# Reshaping a nanobody against the toxin RelE

The starting design was a 113-residue nanobody lying across a helix of the toxin RelE from Erysipelotrichales, with its CDRs reaching the neighbouring loops. All structures and outcomes here came from computation, and none was measured in an assay.

Target sequence: MNWDYVLTEEAKKDFKKMDGTQKQIVLAMLEKLRINPLPKFKGGYGIPLGNDTTTGNLSTYLKLKARGFGIRIVYELIEEDGISKVIVIGMREDKKVYKQAVKRIRQQKAD

Starting nanobody, numbered sequentially rather than by an antibody scheme: QVQLQESGGGLVQAGGSLRLSCAASGNISSIYVMGWYRQAPGKEREFVAAILRNGNTNYADSVKGRFTISRDNAKNTVYLQMNSLKPEDTAVYYCASNFEAYWGQGTQVTVSS

Predicted starting complex, target first:
């Protein structure tokens, strides 16, 4: 399976705000999506967001962490197309990045 | 397709020094971060140090001031200089690229008291 990724317009803006060091960290994380974006229980790098009752069904949404650097990526795995759709690229707090992801996902579905 | 080969592990007395090496081969252009992780028996693998393509470094608090990560760009090799070693540094040390996308086989470091 050939895997690739695309960034949403909001995720592109997230990336543009980062400095050169942060961009290199994000690029390293994005390479993992080209290798294996499946959830960890299927042998991939993705950490499922799961079925958190506060956010509804997020079973096709996963995250990556850059341990030691405080960067998080949330993506939607469109497994049939081999594409990871990057929703949020964020710093620091899991809670803030998670809230941004939920907001963007809900807006995407309303369209 | 990145291959990582560690070397330099061994047995050393507390207070001593050891230098680990990690040579990378294959698709080098895809590597943005190289780093070291370690795993003591019965514990989860933990971050030790990383070096980015631009030369910036990051260290776990437990090793700051004692360990130094460096890179030889011509050899595609990353080094971990470990000074003032303590028994709690005993672990298998793993080289990794792009935050655990690729791993080496690991090299044992044992620090005797």
């Amino acid at each position: 399976m050939n895997w690739d990724y695309v960034l949403t317009e909001e995720a592109k803006k997230d990336f543009k705000k980062m400095d050169g060091t942060q961009k290199q960290i994000v690029l390293a994380m994005l390479e993992k999506l080209r290798i294996n974006p499946l959830p960890k229980f299927k042998g991939g790098y993705g950490i499922p967001l799961g079925n958190d009752t506060t956010t509804g069904n997020l079973s096709t949404y996963l995250k990556l962490k850059a341990r030691g650097f405080g960067i998080r990526i949330v993506y939607e795995l469109i497994e049939e197309d081999g594409i990871s759709k990057v929703i949020v690229i964020g710093m620091r707090e899991d809670k803030k990045v998670y809230k941004q992801a939920v907001k963007r996902i809900r807006q995407q579905k309303a369209d | 397709q990145v291959q990582l080969q560690e070397s330099g592990g061994g047995l050393v007395q507390a207070g001593g020094s050891l230098r680990l090496s990690c040579a990378a081969s294959g698709n080098i252009s895809s590597i943005y971060v190289m780093g070291w992780y370690r795993q003591a028996p019965g514990k989860e693998r933990e971050f030790v140090a990383a070096i980015l393509r631009n030369g910036n470094t990051n260290y776990a608090d437990s090793v700051k001031g004692r360990f130094t990560i460096s890179r030889d760009n011509a050899k595609n090799t990353v080094y971990l200089q470990m000074n003032s070693l303590k028994p709690e540094d005993t672990a298998v040390y793993y080289c990794a690229s792009n935050f655990e996308a690729y791993w080496g086989q690991g090299t044992q470091v044992t620090v005797s008291s």

The binder's CDR1 rested on the helix at target Leu27, Ala28 and Glu31, while CDR2 reached from target Thr21 and Gln24 to the loop holding Gly68 and Phe69. CDR3 set Phe99 between helix and loop and extended toward target Ile35 and Tyr45. Framework Arg45 made a backbone hydrogen bond to target Arg67.

## The face of the helix

Step 1 was L52P/N98Q/F99L. Binder Leu52 had packed on target Thr21, Ile25 and Phe69, and Asn98 on target Ala28. Phe99 had filled a hydrophobic patch formed by target Ile25, Ala28, Met29, Ala66 and Phe69. The variant was predicted to be a far weaker binder than the start. No reliable pose emerged, although proline may have distorted the CDR2 backbone.

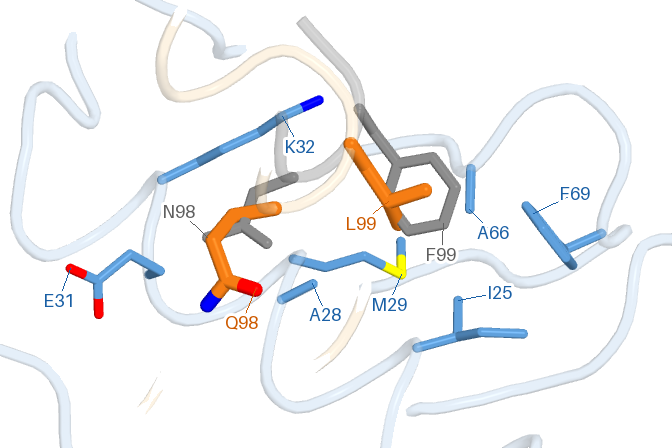
F99L and N98Q near target Ile25, Ala28 and Phe69, with old side chains gray, new ones orange and target residues blue. In every panel, a dashed line is a polar contact in that particular model; the text counts only contacts that most of the models share.

Step 2, Y32R/F99W, replaced the same phenylalanine along with binder Tyr32, which lay on target Leu27, Ala28 and Glu31. Modelled binding was greatly diminished, and the pose was uncertain. Tryptophan may have been too bulky for the patch, but the arginine could also have been responsible.

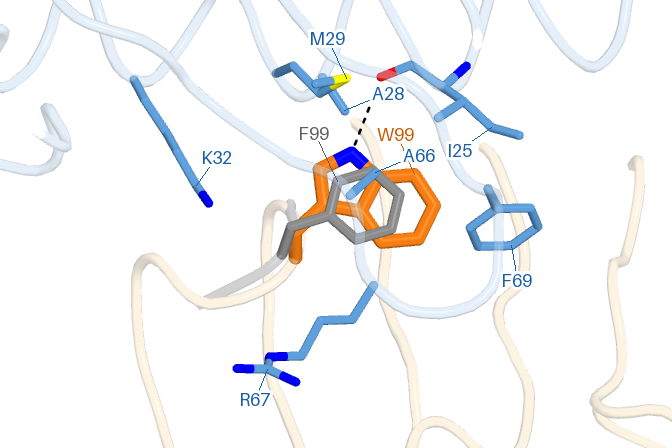
F99W beside target Ile25, Met29, Ala66 and Phe69.

Step 3, Y32N/N58L, changed Tyr32 together with binder Asn58, which hydrogen-bonded to the backbone of target Gly68 and packed on Phe69. Afterwards the binder showed a large predicted loss in affinity and had no dependable placement. Leucine's side chain cannot make that hydrogen bond, and asparagine offers less packing surface than tyrosine.

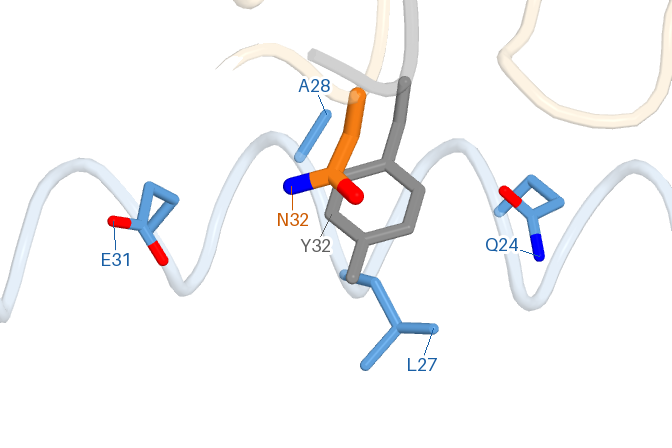
Y32N beside target Leu27, Ala28 and Glu31.

In step 4, S30A/Y32T/Y102R, binder Ser30 had grazed target Glu31, Tyr32 had covered the helix and Tyr102 had packed on target Ile35. Computed affinity appeared far lower than the start's. With no trustworthy pose, the contacts could not say which change mattered.

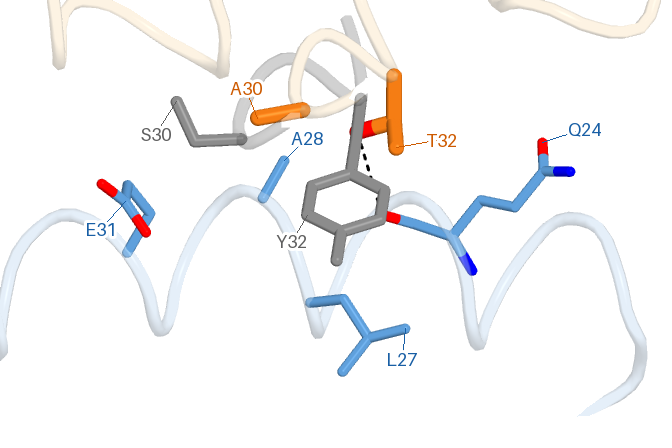
Y32T and S30A near target Leu27, Ala28 and Glu31.

Step 5, S30T/F99I, placed β-branched residues at the light contact with target Glu31 and in the hydrophobic patch. The predicted verdict was improved binding, making this the best design so far. Binder Thr30 now packed on target Glu31. Ile99 kept to target Ala28 and Phe69 and retained the position's backbone hydrogen bond to target Lys32, while binder Arg45 lost its bond. A compact side chain may have seated the loop better despite touching less, though the two changes were not separated.

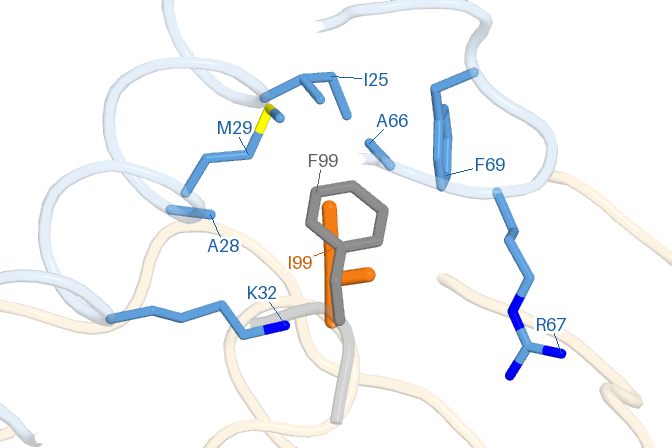
F99I among target Ile25, Ala28, Met29 and Phe69.

Step 6, Y32D/I99V, removed the binder's ring from the helix and shortened Ile99, which lay on target Ala28 and Phe69. With the best design so far as the baseline, predicted affinity stayed about level, and the changes were not kept. Asp32 made no lasting contact, and Val99 packed on target Ile25, Met29 and Ala66. Binder Arg45 and Phe47 engaged the target's Arg67–Gly68 loop, perhaps offsetting contacts lost at target Gln24 and Glu31. Tyr32 was thus dispensable in this setting.

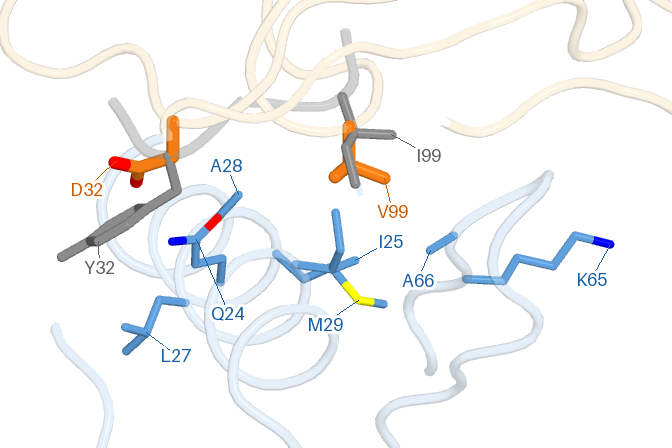
I99V and Y32D near target Ile25, Leu27, Ala28 and Met29.

## The rim and the neighbouring loops

Step 7 was T30K/N54S/A101Q. Binder Thr30 had touched target Glu31, Asn54 had packed and made a backbone hydrogen bond at target Gln24, and Ala101 had a backbone hydrogen bond to target Tyr45. The variant was a much weaker predicted binder than the best design so far. Its placement was unresolved, so crowding by glutamine at 101 remained only a possibility.

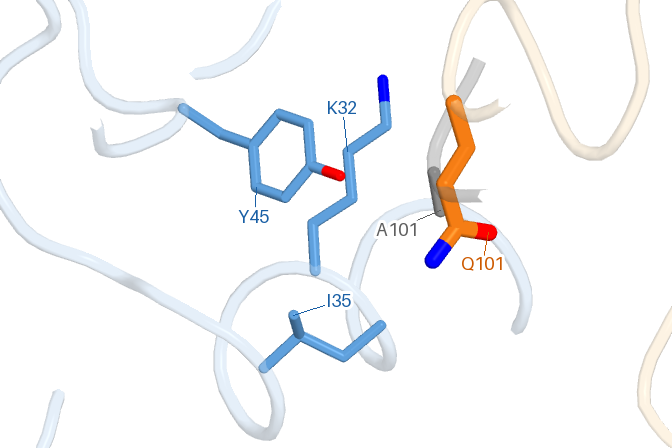
A101Q near target Lys32, Ile35 and Tyr45.

Step 8, T30I/N58K, changed the residue on target Glu31 and binder Asn58, which by then only brushed target Gly68 and Phe69. Modelled binding was preserved, and the best design so far stood. Ile30 still packed on target Glu31, while Lys58 hydrogen-bonded to the target's Gly68 backbone and packed on Gly68 and Phe69. A long donor seemed to fit there, but the added contacts brought no net gain.

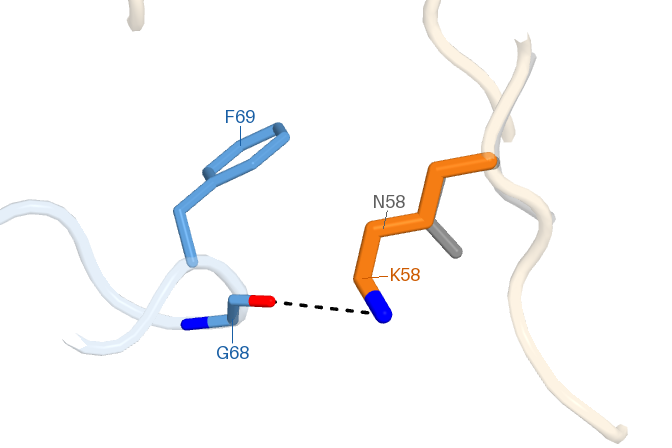
N58K beside target Gly68 and Phe69.

Step 9, N56Y/N98F, put rings in place of binder Asn56, hydrogen-bonded to target Thr21, and Asn98, packed on target Ala28. The binder then showed predicted parity with the best design so far and did not replace it. The pose shifted: Tyr56 packed on target Thr21, and Phe98 lay on target Arg67 and Gly68, bonding backbone to backbone with Arg67. CDR1 left target Leu27 and Glu31 for Gln24 and Lys32, apparently trading one set of contacts for another.

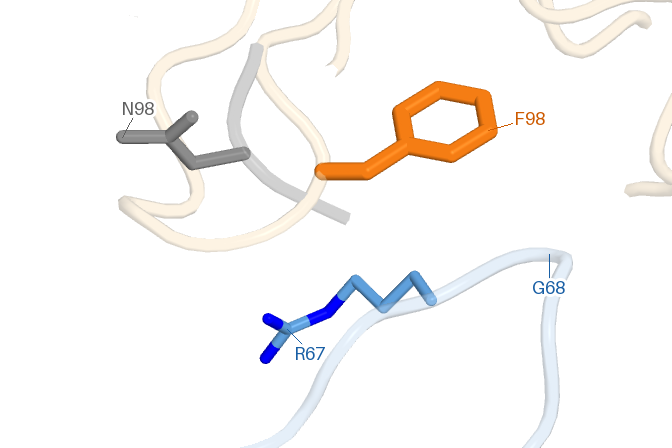
N98F near target Arg67 and Gly68, with the old binder laid onto the new pose.

Step 10, Y32D/N98D, changed two binder residues that both touched target Ala28. Expected affinity seemed far below that of the best design so far, and no clear pose formed. Since Asp32 had been tolerated alongside Val99, the trouble may have been Asp98, or the combined negative charge near target Glu31.

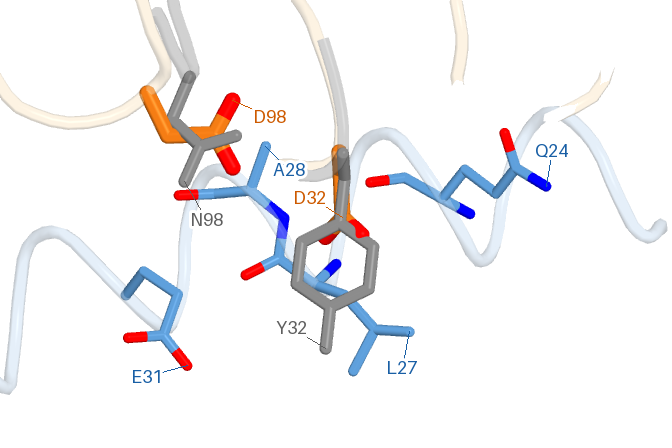
Y32D and N98D near target Ala28 and Glu31, with the variant laid onto the earlier design's pose.

Step 11, Y32N/N98W, revisited that pair over target Ala28. The computed verdict was sharply worsened binding, without a credible pose. Phenylalanine at 98 had come with a shifted pose, so a still larger ring may have found no room, though Asn32 could share the blame.

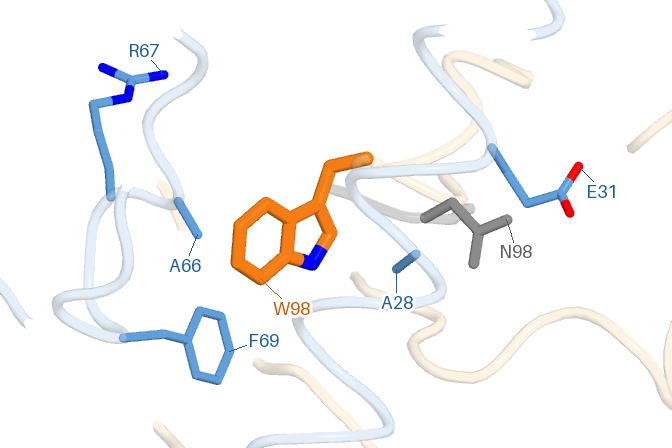
N98W near target Ala28, Arg67 and Phe69, with the variant laid onto the earlier design's pose.

In step 12, R53T/E100Q, binder Arg53 had a backbone hydrogen bond to target Gln24, and Glu100 a salt bridge with target Arg67. Against the best design so far, the changes lowered predicted affinity and left the pose in doubt. Glutamine lacks the charge for that bridge, a plausible cost that could not be separated from R53T.

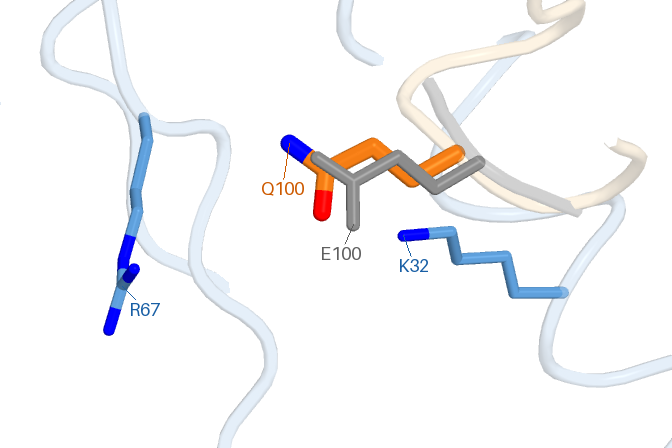
E100Q beside target Lys32 and Arg67.

Step 13 was Y32H/V33I/Y102F. Binder Tyr32 had spanned target Leu27, Ala28 and Glu31, Val33 had skimmed target Ile25 and Ala28, and Tyr102 had rested on target Ile35. The variant was modelled as a weaker binder than the best design so far. Ile33 packed more fully and Phe102 kept its contact, but His32 no longer reached target Glu31. These small differences did not clearly explain the decline.

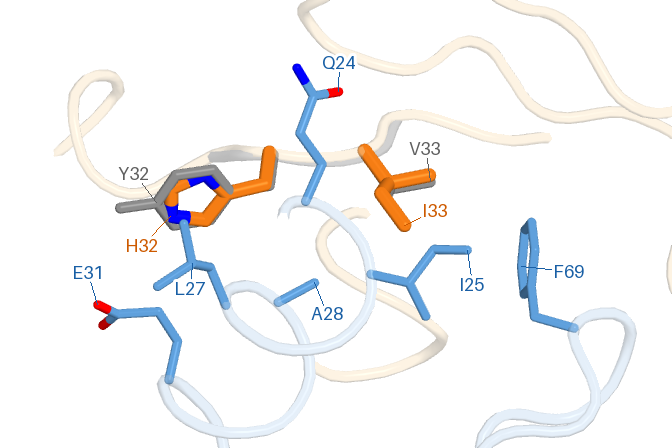
Y32H and V33I near target Ile25, Leu27, Ala28 and Glu31.

## CDR2 and the ends of the site

Step 14, L52V/N58R, shortened binder Leu52, packed on target Thr21 and Ile25, and lengthened Asn58, at the fringe of target Gly68 and Phe69. Predicted binding was enhanced, and this became the best design so far. Val52 packed on target Gln24, while Arg58 hydrogen-bonded to the target's Gly68 backbone and lay on Phe69. Binder Val33, Ala50 and Ala101 also gained packing, although Asn54 lost some. Lysine had made similar contacts without a gain, so the benefit may have needed arginine's flat guanidinium group, the smaller valine, or both.

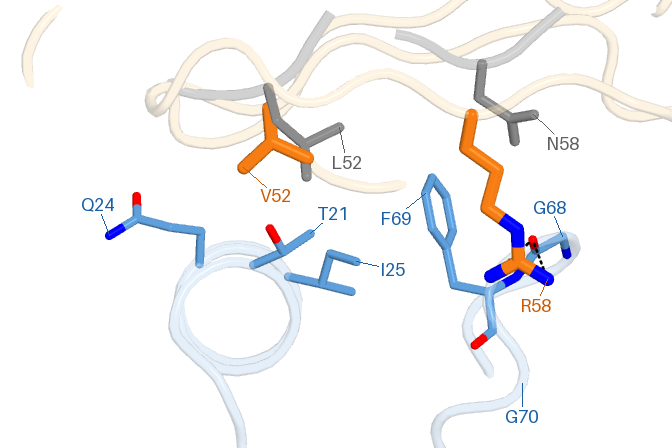
L52V and N58R near target Gln24, Ile25, Gly68 and Phe69.

Step 15, Y32R/N56Y/N98E, altered binder Tyr32 on the helix, Asn56 at its hydrogen bond to target Thr21, and Asn98 on target Ala28. The binder showed a computed loss in affinity relative to the best design so far. Arg32 kept target Leu27 and Ala28 but lost Gln24 and Glu31, forming no salt bridge. Tyr56 merely packed on target Thr21, and Glu98 stayed on Ala28. The lost contacts, or an acid near target Glu31, may have outweighed new packing elsewhere.

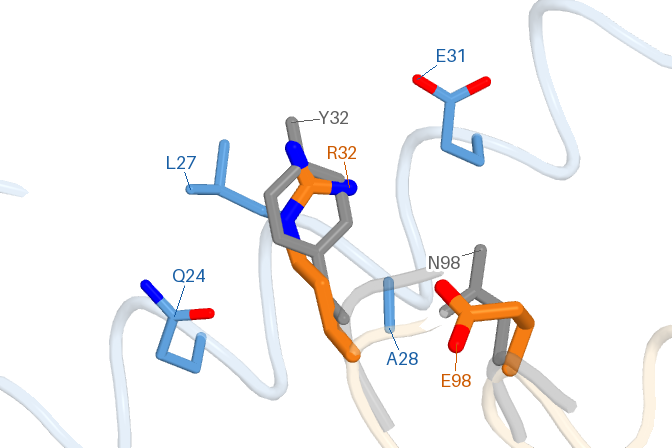
Y32R and N98E near target Gln24, Leu27, Ala28 and Glu31.

In step 16, N56S/A101S/Y102V, binder Asn56 had bonded to target Thr21, Ala101 had met target Lys32 and Tyr45, and Tyr102 had packed on target Ile35. Predicted affinity appeared higher, and the variant became the best design so far. Ser56 preserved its hydrogen bond, and Ser101 added one to target Tyr45 while keeping alanine's contacts. Val102 made no steady contact, and binder Ala50 eased off target Phe69. The new hydroxyl bond was a likely contributor, though never tested alone.

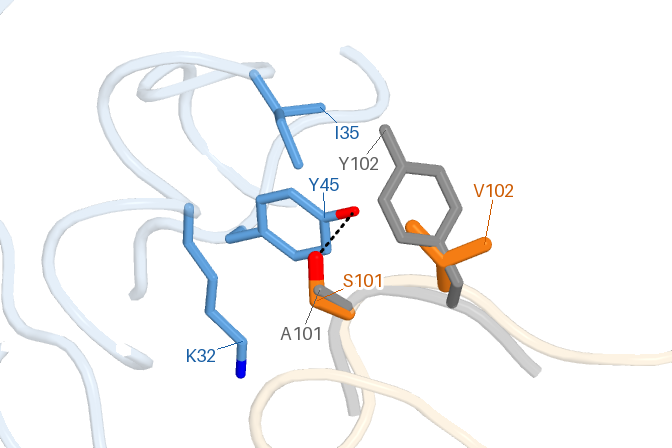
A101S and Y102V near target Lys32, Ile35 and Tyr45.

Step 17, T30K/R58M, replaced binder Thr30 on target Glu31 and Arg58 on target Gly68 and Phe69. The modelled verdict was worsened binding. Lys30 packed on target Glu31 without a salt bridge, and Met58 packed on target Ile25 and Phe69 but lost the Gly68 hydrogen bond. Binder Ser101 also lost its added bond to target Tyr45. Hydrophobic contact apparently did not repay the polar losses.

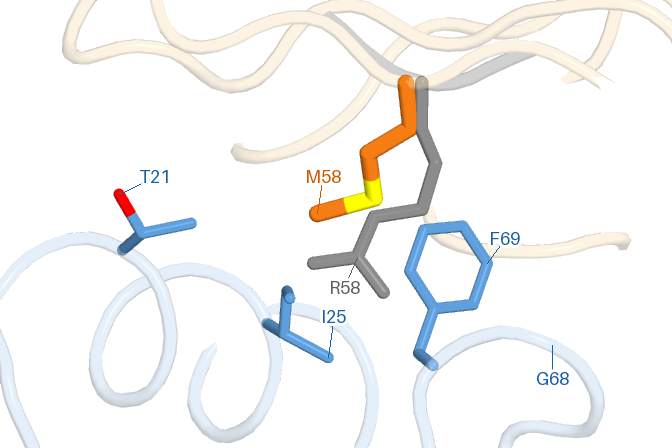
R58M near target Ile25, Gly68 and Phe69.

Step 18, R58D/N98D, put aspartates where the binder met the target's Gly68 backbone and Ala28. Relative to the best design so far, this greatly lowered predicted affinity, and no convincing pose remained. Asp58 could not donate a hydrogen bond to a backbone carbonyl, and Asp98 may have been repelled by target Glu31.

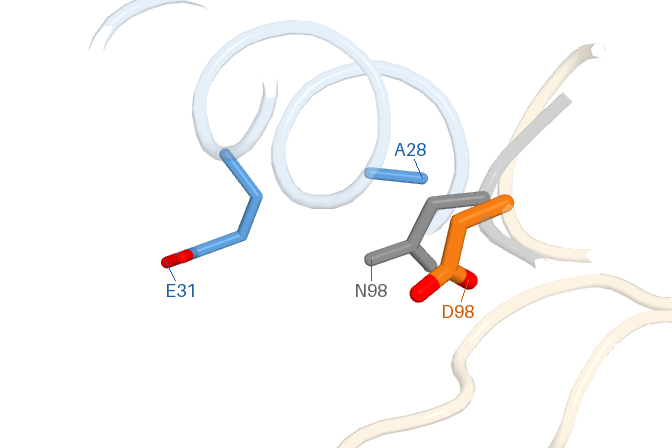
N98D near target Ala28 and Glu31.

Step 19 was A50V/R53T/N54D. Binder Ala50 and Arg53 had only grazed target Phe69 and Gln24, respectively, and Asn54 had hydrogen-bonded to target Thr21. The variant was predicted to bind more weakly than the best design so far. Yet Val50 packed on target Phe69, Thr53 hydrogen-bonded to Gln24, and Asp54 kept the Thr21 bond and added packing. These local contacts did not explain the result, though binder Ser101 again lost its added bond to target Tyr45.

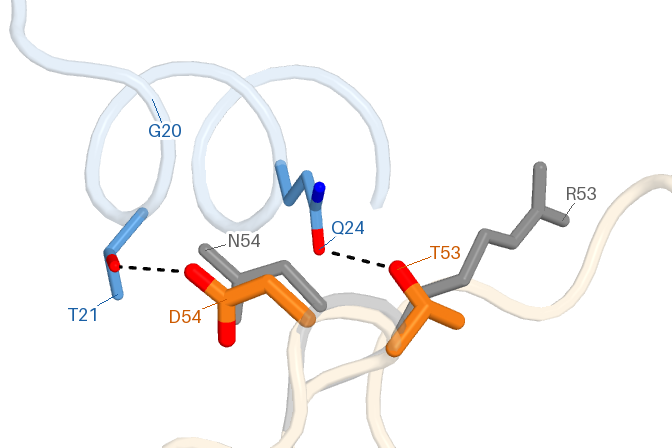
N54D and R53T near target Gly20, Thr21 and Gln24.

## What the target wants from a binder

The overall best design came from step 16 and carried S30T/L52V/N56S/N58R/F99I/A101S/Y102V. It was predicted to bind far better than the start, with a confidently modelled interface.

Final sequence: QVQLQESGGGLVQAGGSLRLSCAASGNISTIYVMGWYRQAPGKEREFVAAIVRNGSTRYADSVKGRFTISRDNAKNTVYLQMNSLKPEDTAVYYCASNIESVWGQGTQVTVSS

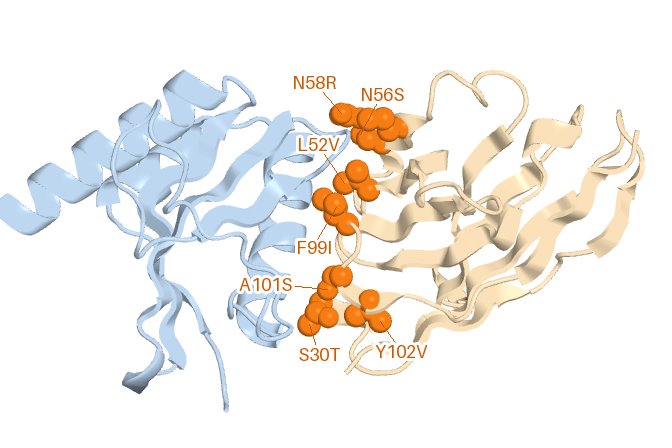
The final complex, with the target pale blue, the binder pale orange and side chains that differ from the start as orange spheres.

Since changes always came in groups, these preferences are inferences. The predictions favored a compact, β-branched hydrophobe at binder position 99, against target Ala66 and Phe69. Along the helix they favored Thr30, Tyr32, Val33, Val52 and Asn98 in the binder. Tyr32 was not indispensable, but no variant replacing it came out ahead.

Around that core, the predictions favored well-placed polar groups: Asn54 and Ser56 for target Thr21, Arg58 for the target's Gly68 backbone and Phe69, Glu100 for target Arg67, and Ser101 for target Tyr45. An aromatic ring on target Ile35 was unnecessary.

Changes to avoid, judging by the variants that carried them, were acids at binder position 98, tryptophan at 98 or 99, proline at 52, threonine at 53, lysine at 30, and side chains at 58 that cannot donate a hydrogen bond. Extra contacts alone did not reliably raise predicted affinity.